# Designing an antibody against a charged helical surface

A helical surface crowded with glutamates and arginines poses a chemical problem. Charged groups are comfortable in water, so a binder that covers them must offer suitable partners while also fitting the nonpolar side chains between them. Our target, a DUF2312 domain-containing protein from Rhodobacterales, presents such a surface to an antibody Fv.

Target sequence: MSELSNTQKRELIYVSERIKEIAVEKARLEEIRDTLDAGTKDLTESERRQRIYAVERLRRLDDERVEALALRRSYLDDA

Starting design: VH: QVQLVQSGAEVKKPGASVKLSCKASGYKFKYFYLHWVRQAPGQSLEWLGWINPNSGETQYSQKFQDRVTITRDTSARTSYMELSSLRSGDTAVYFCARGSFFGRPGILDYWGKGTLVTVSS VL: DIQMTQSPDSLAVSLGERATINCKSSQSLLYFASTTNYLAWYQQKPGQPPKVLIYWASKRDSGVPDRFSASGSGTDFTLTISSLQAADVAVYYCHQTYQSPLTFGQGTKVEIK

The predicted pose of the binder on its target:
């Protein structure tokens, strides 16, 4: 019989919400990247910076998702 | 419950270094960033940097980049902050605090009690 | 660096009355890929570390009384204490986590009038 503390239960909810938020952020950034890639060749300086940011952030989001899933797993293993 | 236990007060002379510790308990240490924040007497809070305890990756405030080093020992669940080339303006209470959002610096939801560092001749 | 400016620097309010604290950032804290503002509010009592009250501009942390509320987006943010109690005497800080360095406002001291 395993028991999570009230703090751990709250943290499990938090990490589960974070995983959902990562999925939303990823979908939004993919949409931005794809829209800018499908447009004209003449990106503004602001749009070029936004595209670069989206590409780099998408890479980091994959790592963050892996780490969030590992954290969630560690709470479930403690249970 | 989450606890961050910090090392005791330090008195240092100008030009010396100080190394402070922050021992964590009650949570999955490697999954939450630790931040270091200081507060000079009567002043606002000043962020020094964070460490990702899983990877050891750090980010420092540019103001302190040449003088601060943040490290961790995951088996001891402890973070360390070393500040070198001390001057009187470094007199402050130094806090460690847990970042609540994994993989992205977030709110500082649990704080240590702070360590007073006094720099005087 | 993102500058965080609070107003007023100090505030005296009668028990049971409303306290309002403003925070302005030098750059938008609204993340374009979501609707999140990376702004938090902290309470600090003498001799204690800060305690988080509000995160993401408007969400109360667990255990924070309902009399604390916050709003704002972009560069202008407000913390409200709807009915001041003696336990609310403290210094309040806004804090941005949008970009490094993670800066704090100068603080607002709240006292009982």
């Amino acid at each position: 019989m395993s028991e999570l503390s009230n703090t751990q239960k709250r943290e499990l909810i938090y990490v589960s919400e974070r995983i959902k938020e990562i999925a939303v952020e990823k979908a939004r950034l993919e949409e931005i990247r794809d829209t800018l890639d499908a447009g004209t060749k003449d990106l503004t300086e602001s749009e070029r910076r936004q595209r670069i940011y989206a590409v780099e952030r998408l890479r980091r989001l994959d790592d963050e998702r892996v780490e969030a899933l590992a954290l969630r797993r560690s709470y479930l293993d403690d249970a | 419950q989450v606890q961050l236990v910090q090392s005791g007060a330090e008195v240092k002379k100008p030009g010396a270094s100080v190394k402070l510790s922050c021992k964590a308990s009650g949570y999955k240490f490697k999954y939450f960033y630790l931040h270091w924040v200081r507060q000079a007497p009567g002043q606002s809070l000043e962020w020094l940097g964070w460490i990702n305890p899983n990877s050891g990756e750090t980010q420092y405030s540019q103001k302190f980049q040449d003088r601060v080093t943040i490290t961790r020992d995951t088996s001891a669940r402890t973070s360390y902050m070393e500040l070198s080339s001390l001057r009187s303006g470094d007199t402050a209470v130094y806090f460690c605090a847990r970042g609540s959002f994994f993989g992205r610096p977030g709110i500082l939801d649990y704080w240590g009690k702070g360590t007073l560092v006094t720099v005087s001749s | 660096d993102i500058q965080m400016t609070q107003s007023p620097d100090s505030l005296a309010v009668s028990l049971g009355e409303r306290a309002t604290i403003n925070c302005k950032s030098s750059q938008s804290l609204l993340y374009f890929a979501s609707t999140t503002n990376y702004l938090a509010w902290y309470q600090q009592k003498p001799g204690q570390p800060p305690k988080v009250l509000i995160y993401w501009a408007s969400k109360r942390d667990s255990g924070v009384p309902d009399r604390f509320s916050a709003s704002g987006s972009g560069t202008d943010f407000t913390l409200t204490i709807s009915s001041l109690q003696a336990a609310d005497v403290a210094v309040y800080y806004c804090h941005q986590t949008y970009q490094s360095p993670l800066t704090f406002g100068q603080g607002t001291k709240v006292e009982i009038k």

Every structure and outcome here is computed rather than measured, with each design judged at its predicted interface. Numbering is sequential along each chain, not by an antibody scheme. Each variant is made from, and compared with, the best design so far, called the parent sequence.

## 1. Heavy-chain positions 28 and 57

The heavy-chain edits are K to F at position 28 and E to W at position 57. K28 lies against target L71, S74 and Y75 and forms a salt bridge with D78, while E57 has no steady partner.

The predicted outcome is a loss of binding. The variant cannot be placed reliably on the target. Losing the salt bridge may matter, but so may the bulky tryptophan.

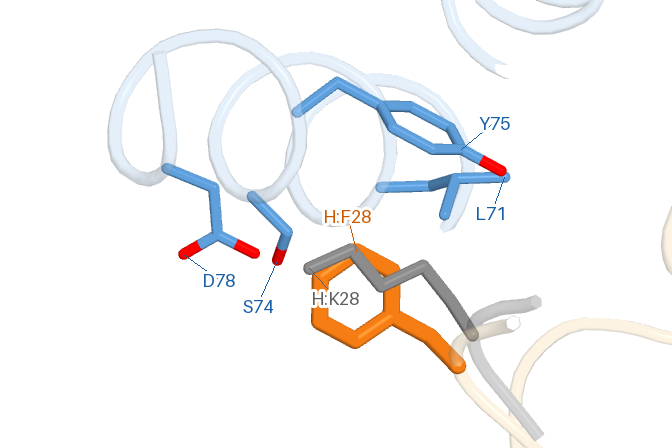
Heavy-chain K to F at position 28 near target L71, S74, Y75 and D78, with the old side chain gray, the new orange and target residues blue. Here and below, any dashes link polar atoms that lie close in one sampled model; the text follows the consensus of the predictions, so the two can differ.

## 2. Heavy-chain 110 and light-chain 32

This variant combines Y to F at heavy-chain position 110 with F to H at light-chain position 32. Y110 hydrogen-bonds to target R10, and F32 contacts target L29, I32 and Y53.

It is predicted to bind about as avidly as the parent sequence, which we keep. The binder shifts: F110 meets target T7, and H32 only grazes R28. New contacts from heavy-chain I107 and D109 to target R10 may offset the losses.

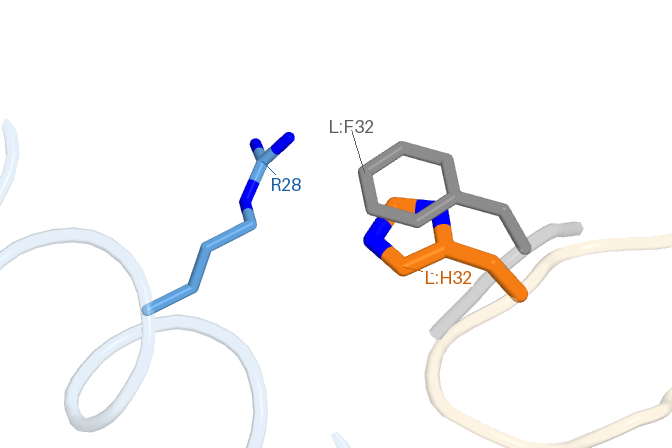
Light-chain F to H at position 32 near target R28, with the old binder laid onto the new pose.

## 3. Heavy-chain positions 28 and 98

The heavy-chain edits are K to M at position 28 and R to N at position 98. K28 forms a salt bridge with target D78, and R98 with target E11.

Predicted binding gives a large advantage to the parent sequence. No reliable pose emerges. Both replacements are neutral, suggesting that one or both charge pairs help position the antibody.

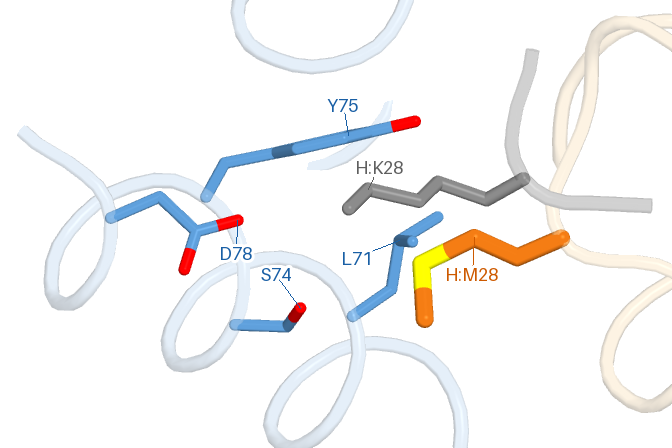
Heavy-chain K to M at position 28 near target L71, S74, Y75 and D78.

## 4. Heavy-chain positions 52 and 104

Next come heavy-chain N to H at position 52 and R to K at position 104. N52 has no steady contact, and R104 brushes target Y53 and R57.

Versus the parent sequence, the variant is predicted to bind about equally well and is set aside. H52 grazes target E67, while K104 lightly touches R18, Y53 and R57. Such marginal contacts probably leave little to gain or lose.

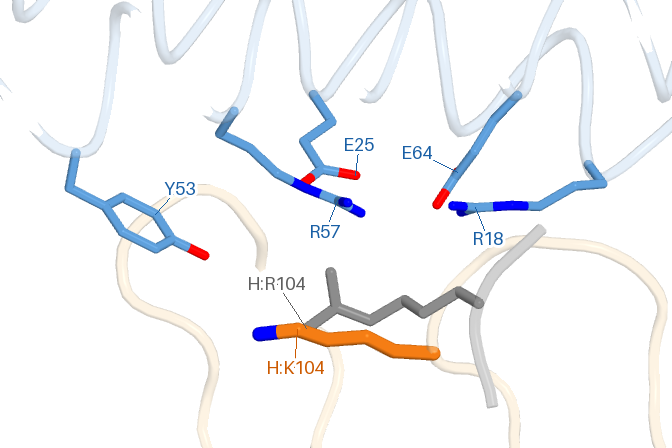
Heavy-chain R to K at position 104 near target R18, Y53 and R57.

## 5. Heavy-chain 110 and light-chain 32

The edits are Y to L at heavy-chain position 110 and F to T at light-chain position 32. The tyrosine hydrogen-bonds to target R10, and the phenylalanine rests on L29, I32 and Y53.

Given these edits, the model expects diminished binding. It finds no dependable pose, so contacts cannot explain the result, though smaller side chains may fill these sites poorly.

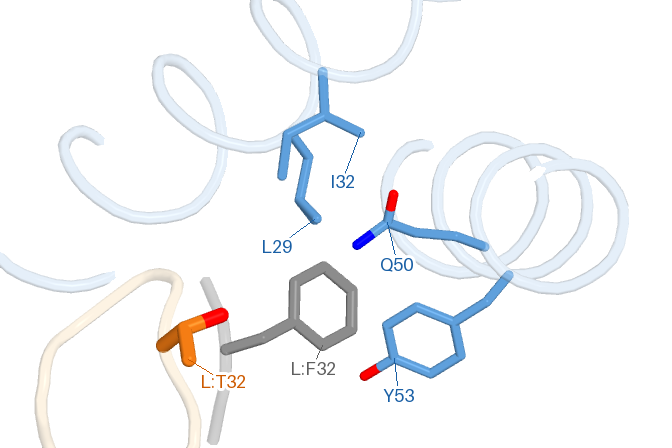
Light-chain F to T at position 32, laid onto the parent's pose near target L29, I32, Q50 and Y53.

## 6. Heavy-chain 102 and light-chain 32

Here we have F to N at heavy-chain position 102 and F to E at light-chain position 32. The first ring touches target E67 and L71, the second L29, I32 and Y53.

Under these edits, predicted binding is essentially unaffected, and the parent sequence stays. N102 grazes target E64, and E32 has no steady partner. Light-chain Y31 and A33 find new contacts on target E21 and V24, which may compensate.

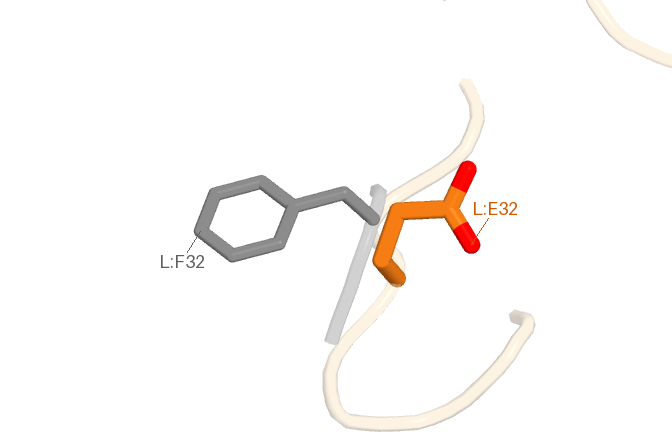
Light-chain F to E at position 32, with the old binder laid onto the new pose and no target residue close enough to draw.

## 7. Heavy-chain 103 and light-chain 31

The edits are G to L at heavy-chain position 103 and Y to W at light-chain position 31. G103 skims target E64, while Y31 touches and hydrogen-bonds to target E25 and Y53.

The computed outcome is a loss of binding. L103 still only skims E64, and W31 touches E25 without either hydrogen bond. Losing the tyrosine hydroxyl is a plausible cause, although leucine's bulk may contribute.

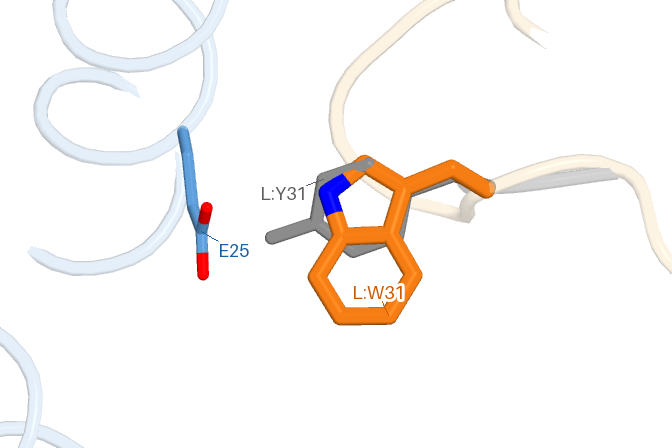
Light-chain Y to W at position 31 near target E25, with the old binder laid onto the new pose.

## 8. Heavy-chain position 101

The single edit is F to L at heavy-chain position 101, where the ring leans on target Y14.

The model suggests this binder should hold about as avidly as the parent sequence, so the edit is not kept. L101 touches target Y14, V15 and L71, but heavy-chain D109 approaches the like-charged target E11. An aromatic ring seems dispensable here.

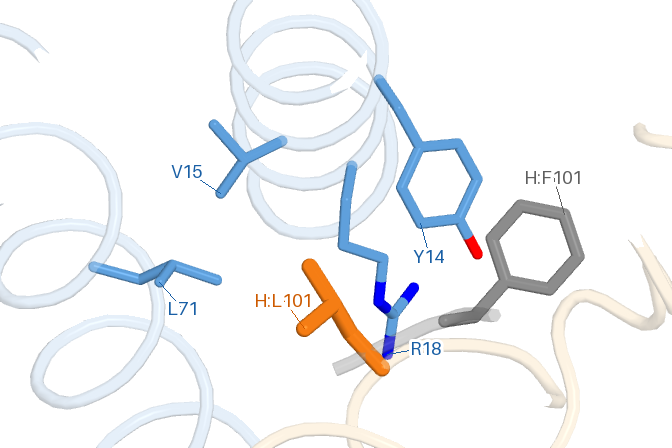
Heavy-chain F to L at position 101 near target Y14, V15, R18 and L71.

## 9. Heavy-chain 102 and light-chain 31

This variant pairs F to V at heavy-chain position 102 with Y to D at light-chain position 31. F102 contacts target E67 and L71, and Y31 hydrogen-bonds to target E25 and Y53.

The advantage in predicted binding goes to the variant, which becomes the parent sequence. V102 retains both contacts and adds target A68. D31 keeps the Y53 hydrogen bond and gains a salt bridge with target R57. Closer fit, charge pairing or both could be responsible.

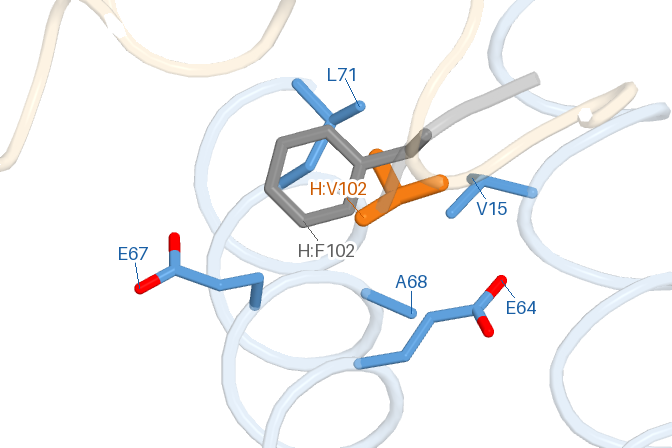
Heavy-chain F to V at position 102 near target E67, A68 and L71.

## 10. Heavy-chain positions 31 and 101

The heavy-chain edits are Y to R at position 31 and F to K at position 101. Y31 covers target A70 and L71, and F101 now rests against target E67.

Versus the parent sequence, the variant is predicted to bind worse. Both new residues form salt bridges with E67, and R31 still touches L71, but the A70 contact disappears. The positive charges may compete for one carboxylate, or a lost ring may be missed.

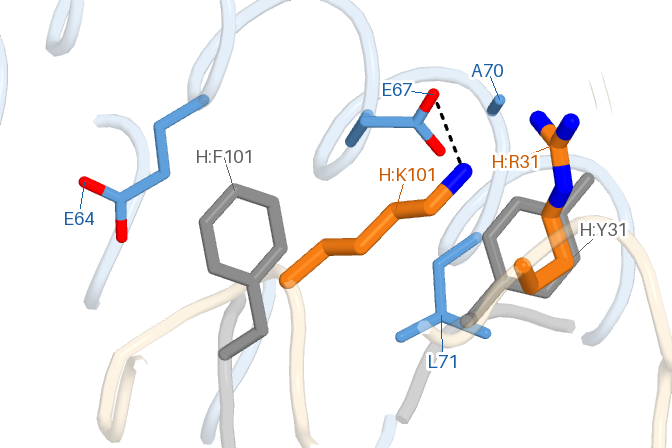
Heavy-chain Y to R at position 31 and F to K at position 101 near target E67, A70 and L71.

## 11. Light-chain positions 34 and 62

The light-chain edits are S to T at position 34 and S to L at position 62. S34 contacts target E25, and S62 brushes R10 and Y14.

Given these edits, the model expects greatly diminished binding. T34 keeps its contact, while L62 presses against R10 and Y14 and makes backbone hydrogen bonds to them. However, heavy-chain V102 loses target L71, and light-chain F32 loses I32. Added bulk may unsettle the fit elsewhere.

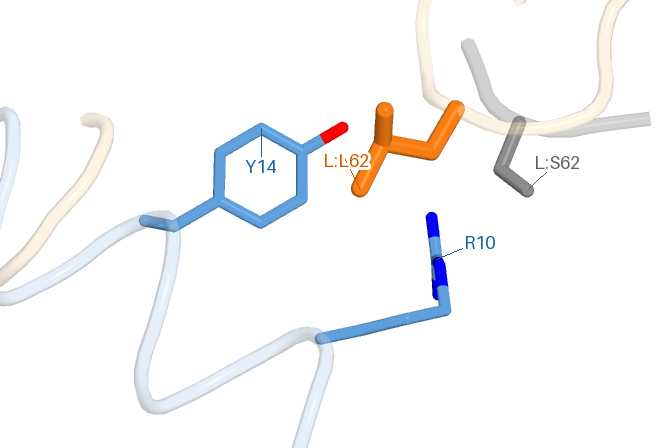
Light-chain S to L at position 62 near target R10 and Y14.

## 12. Light-chain position 31

The edit is D to E at light-chain position 31. D31 hydrogen-bonds to target Y53 and pairs with R57.

Under this edit, predicted binding is worse. E31 forms salt bridges with target R57 and R60 but gives up the Y53 bond, and light-chain S34 loses target E25. Since charge is unchanged, the extra methylene probably disturbs the geometry.

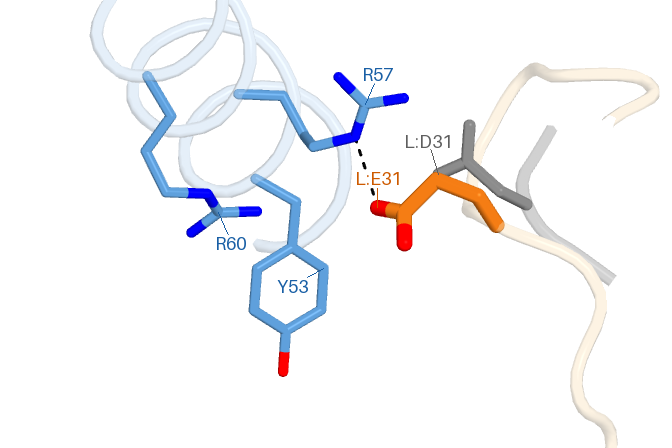
Light-chain D to E at position 31 near target Y53, R57 and R60.

## 13. Heavy-chain position 32

The edit is F to Y at heavy-chain position 32, whose ring touches target E11 and L71.

The predicted outcome is no real change in binding, and the parent sequence stands. Y32 retains L71 and hydrogen-bonds to target E11 and Y75. These bonds may merely repay the cost of taking the hydroxyl out of water.

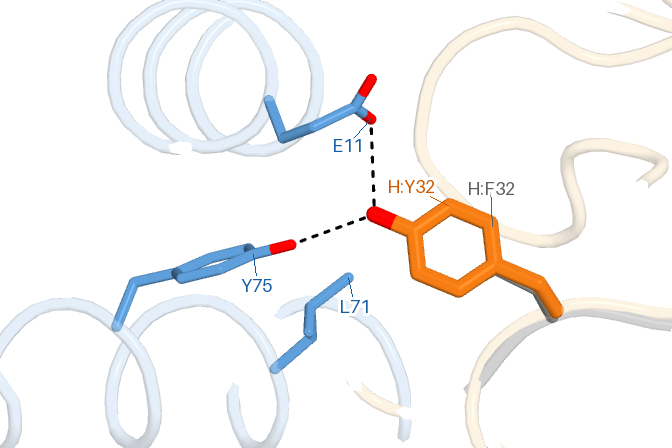
Heavy-chain F to Y at position 32 near target E11, L71 and Y75.

## 14. Heavy-chain 54 and light-chain 32

The edits are N to I at heavy-chain position 54 and F to G at light-chain position 32. N54 grazes target E67, and F32 rests on target I32.

This binder is expected to hold far less avidly than the parent sequence. I54 has no steady partner, G32 scarcely reaches target Y53, and heavy-chain V102 and P105 lose contacts. Earlier variants tolerate losing this ring, so glycine's flexibility, the isoleucine or the changed parent may be responsible.

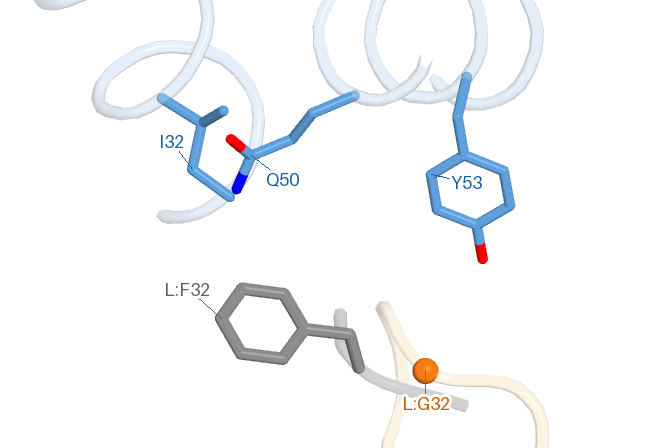
Light-chain F to G at position 32 near target I32, Q50 and Y53.

## 15. Heavy-chain positions 32 and 101

The heavy-chain edits are F to R at position 32 and F to V at position 101. F32 contacts target E11 and L71, and F101 contacts E67.

Predicted binding strongly favors the parent sequence. R32 pairs with E11 but leaves L71, as does heavy-chain V102, while V101 meets target Y14. The new salt bridge apparently cannot replace the lost nonpolar packing, though either edit could be the cause.

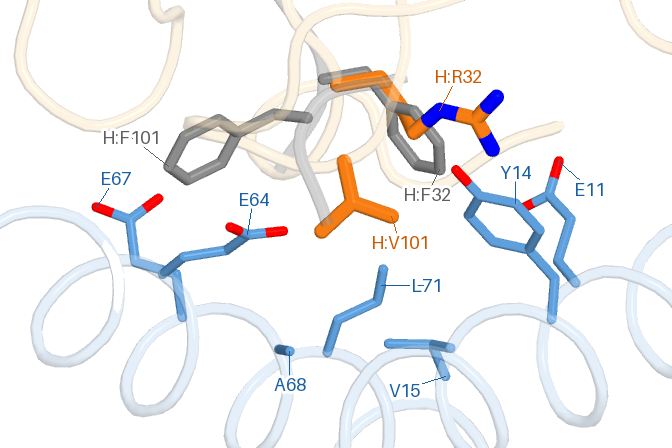
Heavy-chain F to R at position 32 and F to V at position 101 near target E11, Y14, E67 and L71.

## 16. Heavy-chain position 101

Now F to K at heavy-chain position 101 comes alone. The old ring lies against target E67.

Versus the parent sequence, this variant is predicted to bind better and replaces it. K101 lies along E67 and adds a salt bridge, which likely outweighs heavy-chain V102 losing target L71. The result implicates the arginine at heavy-chain position 31 in variant 10's loss, at least alongside this lysine.

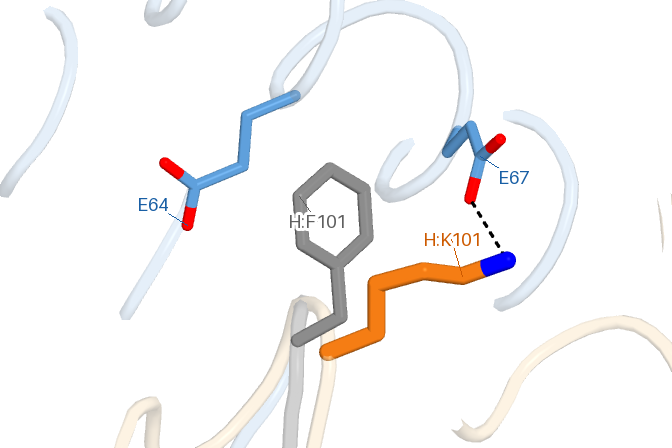
Heavy-chain F to K at position 101 near target E64 and E67.

## 17. Heavy-chain position 103

The edit is G to D at heavy-chain position 103. The glycine makes only glancing contact with target Y14, V15 and R18.

Given this edit, the model expects sharply diminished binding. D103 sits against Y14 without forming a salt bridge to R18. Partly burying an unpaired charge is a likely cost.

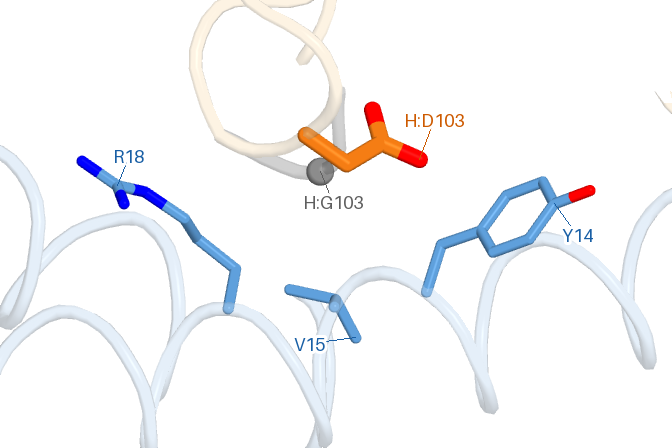
Heavy-chain G to D at position 103 near target Y14, V15 and R18.

## 18. Heavy-chain positions 31 and 103

The heavy-chain edits are Y to F at position 31 and G to V at position 103. Y31 covers target A70 and L71, and G103 skims Y14, V15 and R18.

Under these edits, predicted binding is better, and both are kept. F31 retains its contacts and adds target S74, while V103 settles against target E11, Y14 and V15. Better nonpolar packing plausibly outweighs contacts lost by heavy-chain K28, F32 and K101, but neither edit is tested alone.

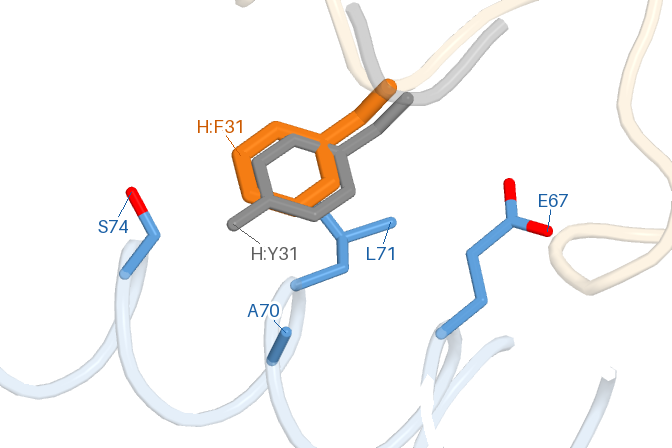
Heavy-chain Y to F at position 31 near target E67, A70, L71 and S74.

## What this target wants

Variant 18 is the best design overall, predicted to bind far better than the start. It carries heavy-chain F31, K101, V102 and V103, together with light-chain D31.

Final design: VH: QVQLVQSGAEVKKPGASVKLSCKASGYKFKFFYLHWVRQAPGQSLEWLGWINPNSGETQYSQKFQDRVTITRDTSARTSYMELSSLRSGDTAVYFCARGSKVVRPGILDYWGKGTLVTVSS VL: DIQMTQSPDSLAVSLGERATINCKSSQSLLDFASTTNYLAWYQQKPGQPPKVLIYWASKRDSGVPDRFSASGSGTDFTLTISSLQAADVAVYYCHQTYQSPLTFGQGTKVEIK

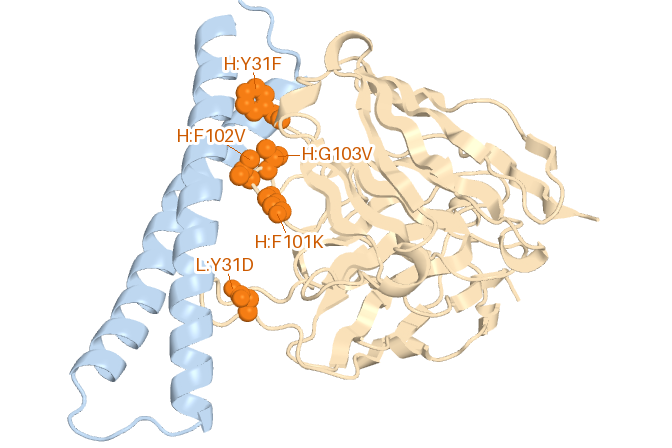
The final complex, with the target pale blue, the binder pale orange and side chains that differ from the start as orange spheres.

The predictions favor positive charges at heavy-chain positions 28 and 98, paired with target D78 and E11. They also favor nonpolar packing, with a ring at heavy-chain 31 over target A70 and L71 and compact valines at heavy-chain 102 and 103 around target Y14, V15 and A68. Each of these packing residues arrives in a paired edit, so its individual share is uncertain. Lysine at heavy-chain 101 helps when introduced, although its salt bridge to target E67 is not among the final design's steady contacts.

On the light chain, the predictions prefer aspartate to glutamate at position 31, where it hydrogen-bonds to target Y53 despite the nearby negative E25. Light-chain F32 covers target I32, though some variants tolerate its replacement.

They disfavor removing both heavy-chain charges at 28 and 98, placing aspartate at heavy-chain 103, and combining arginine at heavy-chain 31 with K101. Enlarging light-chain 34 and 62 together also fares poorly, as do the variants containing light-chain G32 or heavy-chain R32. Added salt bridges and hydrogen bonds do not reliably improve predicted binding here, so weigh each against the contacts it displaces.